Interviewer: A methionine in a helix, just ahead of a loop of charged residues, marks this site on a ferredoxin from Candidatus Woesearchaeota. The target's sequence is MGAVKFKDTVIPVEDGEPIRDACEQLGVPFGCRSGLCGTCMITIEEGENNLTELTPEEESMDRDRKHRLACQTQIRQNSITITFDEV

The starting nanobody, numbered sequentially along its chain, is QVQLVESGGGLVQAGGSLRLSCAASGYTSSLGTSGWFRQAPGKEREGVAAMNKAGTAALYADSVKGRFTISRDKGKNTVYLQMDSLKPEDTATYYCAARDSSHKYRGWAHWGQGTQVTVSS

The predicted pose of the binder on its target:
Amino acid sequence: MGAVKFKDTVIPVEDGEPIRDACEQLGVPFGCRSGLCGTCMITIEEGENNLTELTPEEESMDRDRKHRLACQTQIRQNSITITFDEV
Amino acid sequence: QVQLVESGGGLVQAGGSLRLSCAASGYTSSLGTSGWFRQAPGKEREGVAAMNKAGTAALYADSVKGRFTISRDKGKNTVYLQMDSLKPEDTATYYCAARDSSHKYRGWAHWGQGTQVTVSS
Repeated sequence: MGAVKFKDTVIPVEDGEPIRDACEQLGVPFGCRSGLCGTCMITIEEGENNLTELTPEEESMDRDRKHRLACQTQIRQNSITITFDEV
Repeated sequence: QVQLVESGGGLVQAGGSLRLSCAASGYTSSLGTSGWFRQAPGKEREGVAAMNKAGTAALYADSVKGRFTISRDKGKNTVYLQMDSLKPEDTATYYCAARDSSHKYRGWAHWGQGTQVTVSS
């Protein structure tokens, strides 16, 4: 069982599942589903190796292992801790 | 500061082609991902294409895949959008945009003024 953590809040996510819904529940803004808008950017404070590899969309948007698009990535296993700019 | 200036828009018949250019000036070393957006009257601005700083990977909206190609000129601060097989639904104001390379800014930090593309049927 995986999880996404922000501050004191923890949202469970099944292994291999997208993190989009958990990130949205934590307050990450979303503008599109393709990655082109860049609105769903998050920083991984801990657990970047627990996410799947960068997607082609993330590579095109100059993402790296610690700076992901929440709309494009999945949790492999275990937990991640994120930060993001709250609007 | 960074300025982005689009050119190459115009009127073209359906099935035709246009090539848009985006020239960047100013503190361009801080720029990362390049992209193109468009906005038709009464619609929200939508992403069309993006290319990483290195020019090695590109992302396209589904509506333009196979017809549009984003590219960049090495060593010159110019980004292009080649638009082939144009359709009336491609009619919009096209904007170039650039992200900050530092990941400091969530969205697209720099925008051009826009250039009009009109595709007649």

How does it sit?

Designer: Thr33 in CDR1 and Trp108 in CDR3 both rest against that methionine, the target's Met61, and CDR2 lies beside the same helix. Every structure and outcome here is computed, with no experiment behind it. Each variant is compared with the reference, the best design so far.

Interviewer: Is the Tyr105Ser variant a stronger binder than the reference, or a weaker one?

Designer: Neither, by prediction. This CDR3 tyrosine has no steady contact, and serine only grazes the target's Met41. Nearby, the binder's His103 switches to its backbone to bond with target Arg63 and leans on Asp64, with no net benefit.

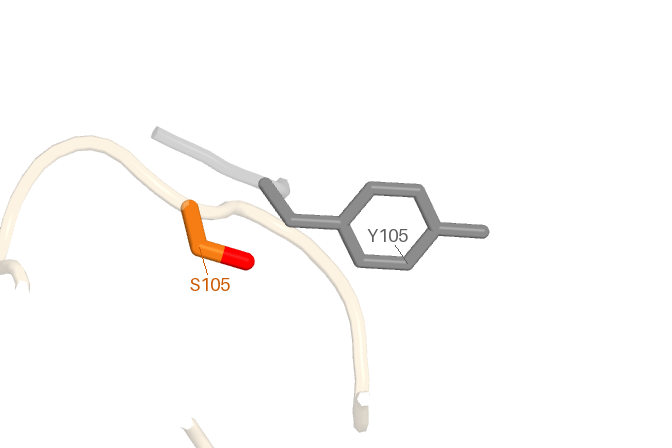
Tyr105Ser, with no target residue near enough to draw; close-ups show old side chains in gray, new ones in orange and target residues in blue. In every panel, a dashed line is a polar contact in that particular model; only those that persist from model to model count as bonds in the text.

Interviewer: Is binding impaired by Leu59Tyr?

Designer: Yes, the prediction is worse. Leucine in CDR2 nestles against the target's Leu36 and Glu57. Tyrosine keeps those contacts and hydrogen-bonds to the backbone of target Ser34, but the binder's Arg106 loses its bond to Met41. Perhaps the larger ring shifts the fit.

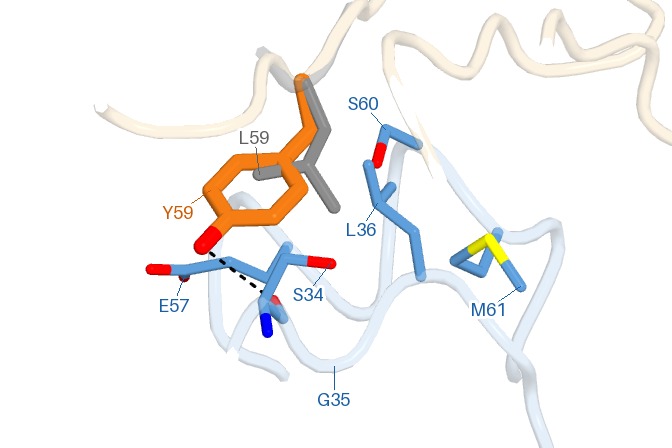
Leu59Tyr beside target Ser34, Leu36 and Glu57.

Interviewer: Is Lys53Trp harmful or helpful?

Designer: Neither, it is predicted. This CDR2 position bonds to the target's Asp62 through its backbone, which tryptophan does equally well, so the side chain seems to matter little.

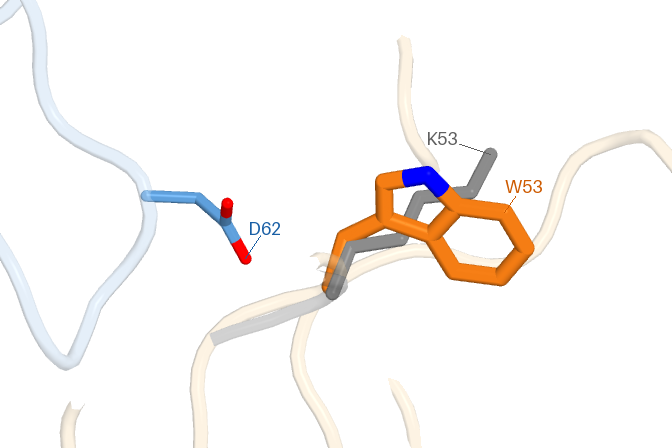
Lys53Trp beside target Asp62.

Interviewer: Do Gly32Asp, Asn52Thr and Lys104Arg together do anything to binding?

Designer: Yes, they greatly weaken it in the model, leaving no reliable placement. In the reference, CDR2's Asn52 pairs backbones with target Ser60, while CDR1's Gly32 brushes Asp62 and CDR3's Lys104 brushes Asp85. A new aspartate might repel Asp62, but no single change can be blamed.

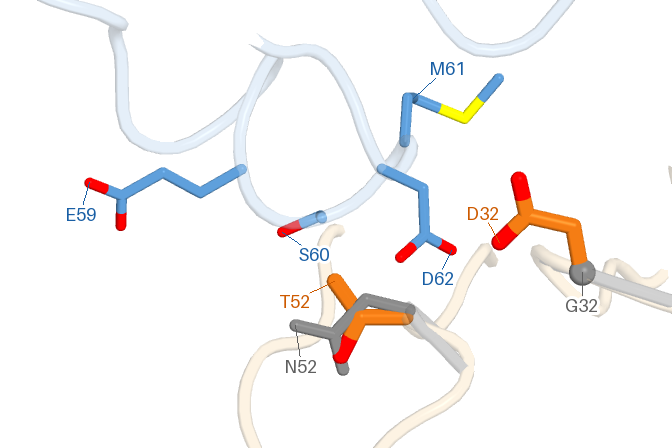
Asn52Thr and Gly32Asp laid onto the reference pose, near target Ser60 and Asp62.

Interviewer: With Ala58Thr, is binding tightened or loosened?

Designer: Seemingly neither, as modelled. This CDR2 residue also works through its backbone, and threonine retains the hydrogen bond to target Ser60. The binder's Arg106 slips off Pro29 at no evident cost.

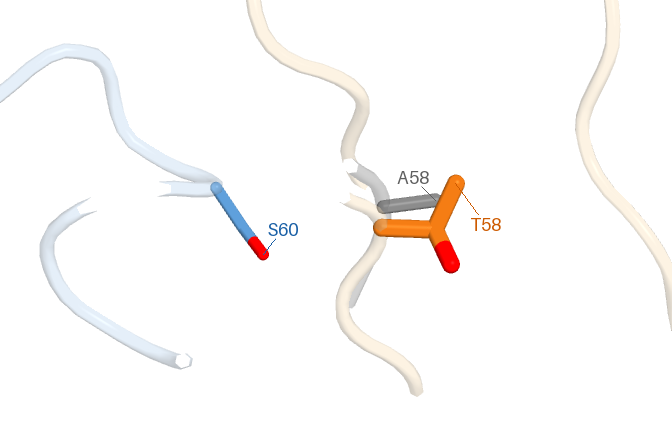
Ala58Thr beside target Ser60.

Interviewer: Does Gly107Pro make a stronger binder or a weaker one?

Designer: An equivalent one is expected. The CDR3 glycine only skims target Cys37, and proline makes no lasting contact. Its neighbour Arg106 lets go of the target's Pro29 and Thr39, which suggests those contacts are dispensable.

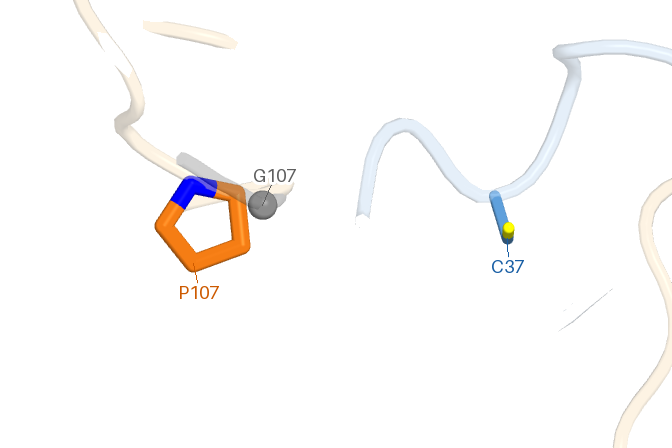
Gly107Pro beside target Cys37.

Interviewer: Is binding impaired by combining Gly32Pro, Asn52Met and Trp108Tyr?

Designer: Yes, severely in the prediction, and the complex has no trustworthy arrangement. Trp108 normally covers target Met61 and hydrogen-bonds to the backbone of Leu36 and Cys37. Tyrosine may not span both regions, but a rigid proline in CDR1 or the loss of Asn52 could equally be responsible.

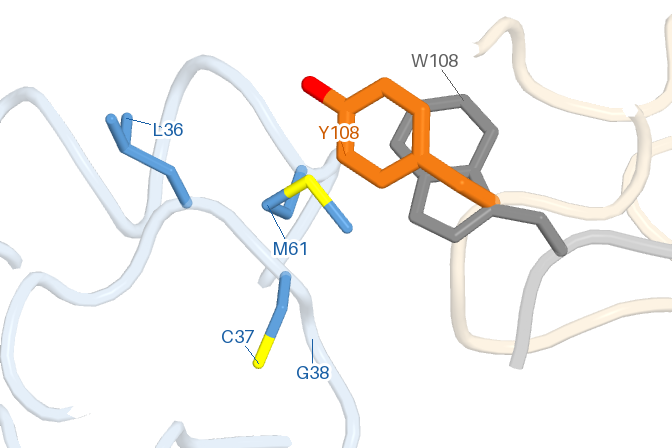
Trp108Tyr near target Leu36, Cys37 and Met61.

Interviewer: Is Asn52Ile alone harmful or helpful?

Designer: Very harmful, by prediction, with no dependable docking. Asparagine lies against target Ser60 while their backbones pair. I infer that this close approach needs a compact, polar, unbranched side chain. That would also fit the variants with threonine and methionine here, although they carry other changes.

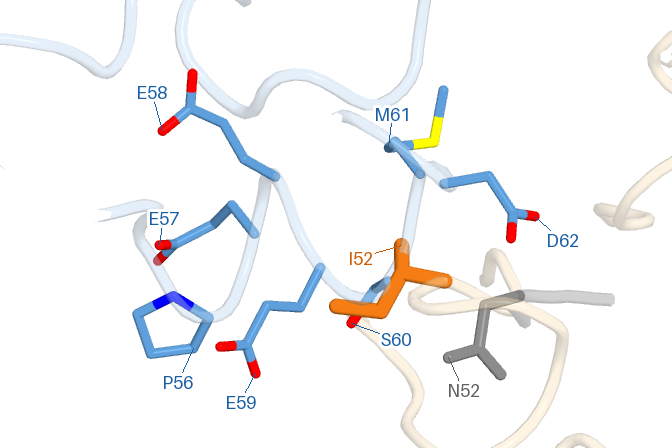
Asn52Ile laid onto the reference pose, near target Glu59, Ser60 and Met61.

Interviewer: What do His103Ser, Arg106Tyr and Gly107Val together do to binding?

Designer: They weaken it, the model says. His103 bonds to target Arg63 and rests on His67, while Arg106 lies across Pro29, Thr39 and Asp85 and bonds to the backbone of Thr39, Met41 and Asp85. Neither replacement holds a steady contact. Valine gains packing on Gly38 and Met41, apparently too little to compensate, though the three effects can't be separated.

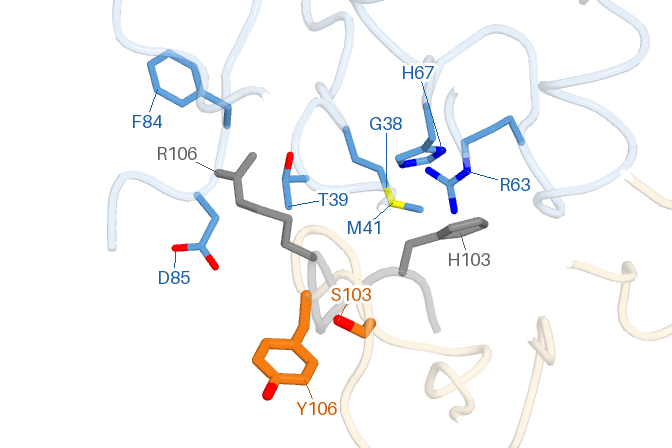
Arg106Tyr and His103Ser near target Thr39, Arg63, His67 and Asp85.

Interviewer: With Leu59Phe, is binding tightened or loosened?

Designer: Loosened, by the look of the prediction. Phenylalanine keeps the target's Leu36 and Glu57, reaches its Ser34 and adds a backbone bond to Ser60, so the contacts don't explain the decline. Since tyrosine also falls behind, I suspect the ring suits this spot less well than leucine does.

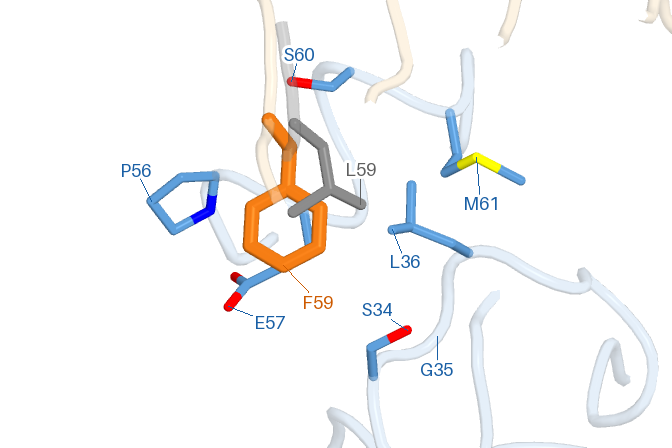
Leu59Phe near target Ser34, Leu36, Glu57 and Ser60.

Interviewer: Is Arg106Ser a stronger binder or a weaker one?

Designer: Neither; it is predicted to bind equivalently. Serine gives up arginine's spread across the target's Pro29, Thr39 and Met41, but bonds to Asp85 through both backbone and side chain. Holding Asp85 may be enough, something the tyrosine tried here does not do.

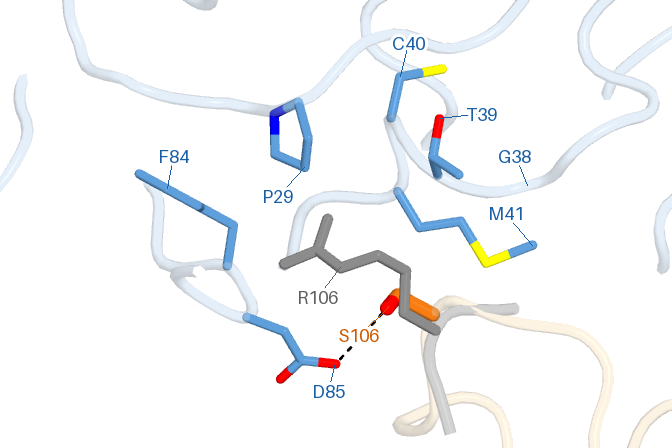
Arg106Ser near target Thr39, Met41 and Asp85.

Interviewer: Is binding impaired by His103Lys?

Designer: Not at all; predicted binding is enhanced, and this becomes the reference. Like histidine, lysine touches target His67 and bonds to Arg63, now through its own backbone. It also bonds to the backbone of Asp62 and lies against Asp64. A long, positive side chain plausibly suits that aspartate-rich loop. Elsewhere, the binder's Leu59 gains contact with Met61, and Arg106 loses its bond to Met41.

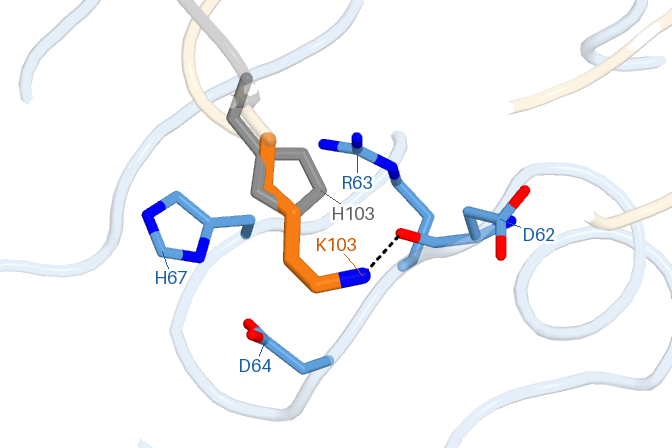
His103Lys beside target Asp62, Arg63, Asp64 and His67.

Interviewer: Is Thr33Ile harmful or helpful?

Designer: Very harmful in the model, which no longer places the nanobody with confidence. Threonine presses on target Met61 and hydrogen-bonds to its backbone and to Asp62. Isoleucine is similarly branched but larger and without a hydroxyl, so it probably leaves those polar partners unsatisfied.

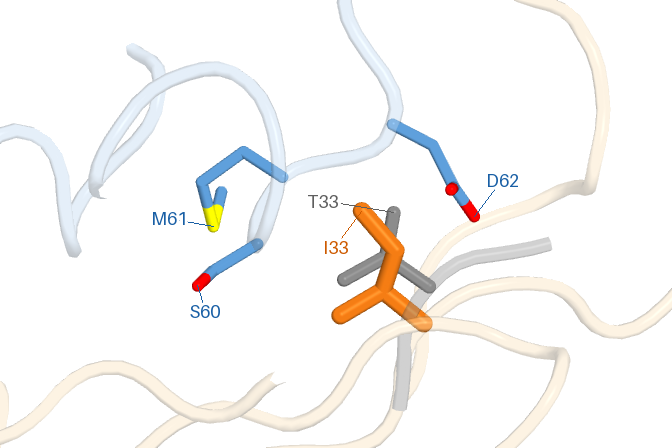
Thr33Ile near target Ser60, Met61 and Asp62.

Interviewer: Does Tyr105Lys do anything to binding at all?

Designer: Yes, it strengthens predicted binding and joins Lys103 in the reference. Tyrosine now just grazes target Met41, and lysine grazes both Met41 and Asp85. Such light contacts explain little. Attraction to the acidic end of the target is a possibility, and would fit uncharged serine making no difference here.

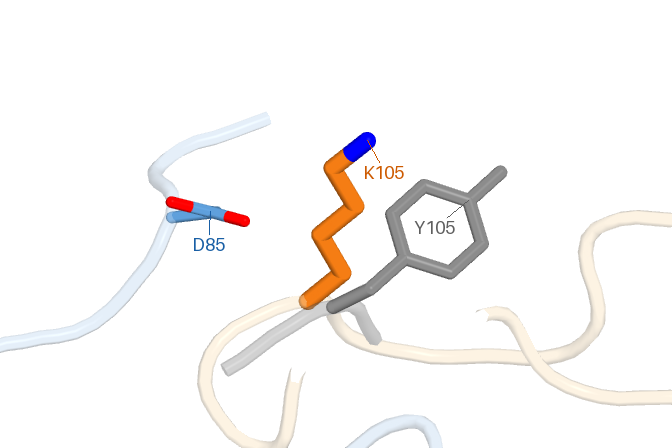
Tyr105Lys beside target Asp85.

Interviewer: With Gly32Ser, Ala58Ser and Lys104Tyr, is binding tightened or loosened?

Designer: Tightened, as computed, and all three carry forward. Ser32 still brushes target Asp62, and Ser58 keeps the backbone bond to Ser60. Lys104 only skims Thr43, His67 and Asp85, whereas tyrosine lies against Phe84 and Asp85 and hydrogen-bonds to their backbone. Its ring and hydroxyl offer a plausible explanation, but no variant isolates it. The binder's Leu59 also loses its contact with Met61.

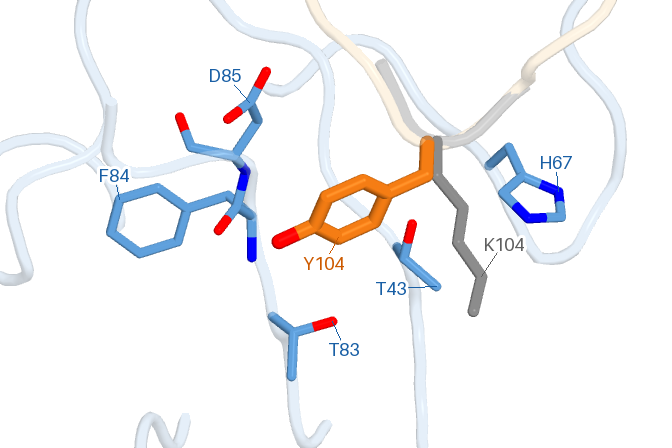
Lys104Tyr near target Thr43, His67, Phe84 and Asp85.

Interviewer: Does the binder's Ser34Met give stronger or weaker binding?

Designer: Neither is predicted, so the serine stays. Although it follows Thr33 in CDR1, this position has no steady hold on the target with either side chain.

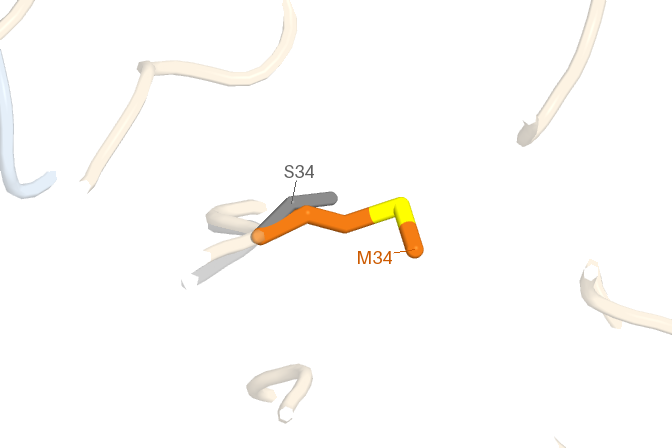
Ser34Met, with no target residue near enough to draw.

Interviewer: Is binding impaired by Arg106Pro?

Designer: Yes, in the prediction. Arginine in this reference bonds to the backbone of target Asp85 and Val87. Proline still touches Thr39 and Asp85, but loses those bonds and the contact with Pro29. The binder's Tyr104 also releases Phe84, and Lys103 comes off Asp64. Unlike serine, proline cannot donate a hydrogen bond, and its rigidity may distort CDR3.

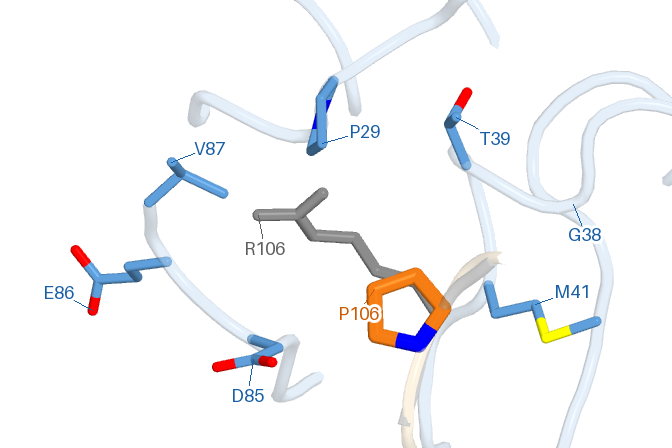
Arg106Pro near target Thr39, Asp85 and Val87.

Interviewer: Is Ser102Asp harmful or helpful?

Designer: Neither, going by the model. This CDR3 serine has only a glancing contact with target Arg63. Aspartate might seem a natural partner for that arginine, but forms no stable contact, and the binder's Lys103 comes off Asp64. The reference stands.

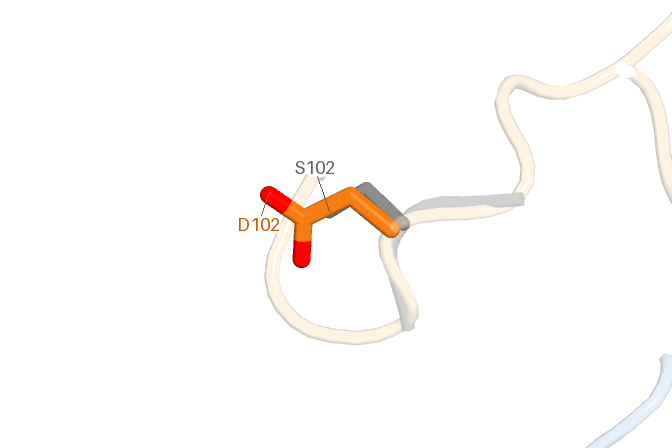
Ser102Asp, with no target residue near enough to draw.

Interviewer: Which design comes out best overall?

Designer: The one carrying Gly32Ser, Ala58Ser, His103Lys, Lys104Tyr and Tyr105Lys. It is predicted to be far better than the start, with a confidently modelled interface. Its sequence is QVQLVESGGGLVQAGGSLRLSCAASGYTSSLSTSGWFRQAPGKEREGVAAMNKAGTASLYADSVKGRFTISRDKGKNTVYLQMDSLKPEDTATYYCAARDSSKYKRGWAHWGQGTQVTVSS

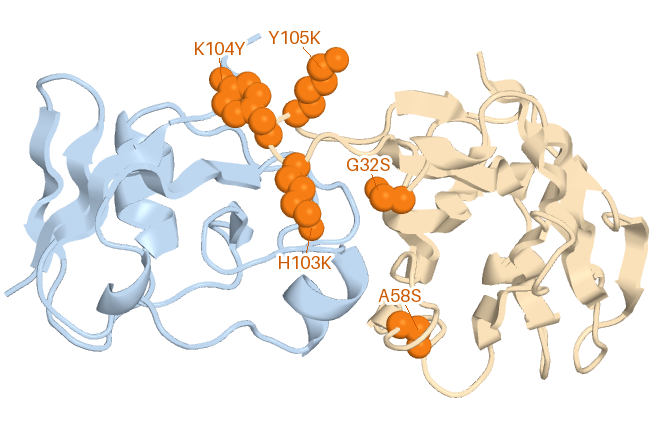
The final complex, with the target pale blue, the binder pale orange and side chains that differ from the start as orange spheres.

Interviewer: What does this target want from a binder?

Designer: The predictions favor small polar side chains against the target's Ser60, Met61 and Asp62, namely Thr33 and Asn52 on the binder. Leu59 suits the surface at Leu36 and Glu57. Trp108 bridges Met61 and the Cys37 loop, though it is never changed alone. Binder positions 53 and 58 bond through their backbones and tolerate the replacements tried.

In CDR3, they favor lysine at 103 facing the target's Asp62 and Asp64, and lysine at 105 near Asp85. Tyr104 against Phe84 belongs to a favored combination. Position 106 seems to need a hydrogen bond to Asp85, which arginine or serine can supply.

They argue against isoleucine at binder positions 33 and 52, aromatic rings at 59 and proline at 106. Extra contacts alone don't ensure a better prediction, as both rings at 59 show.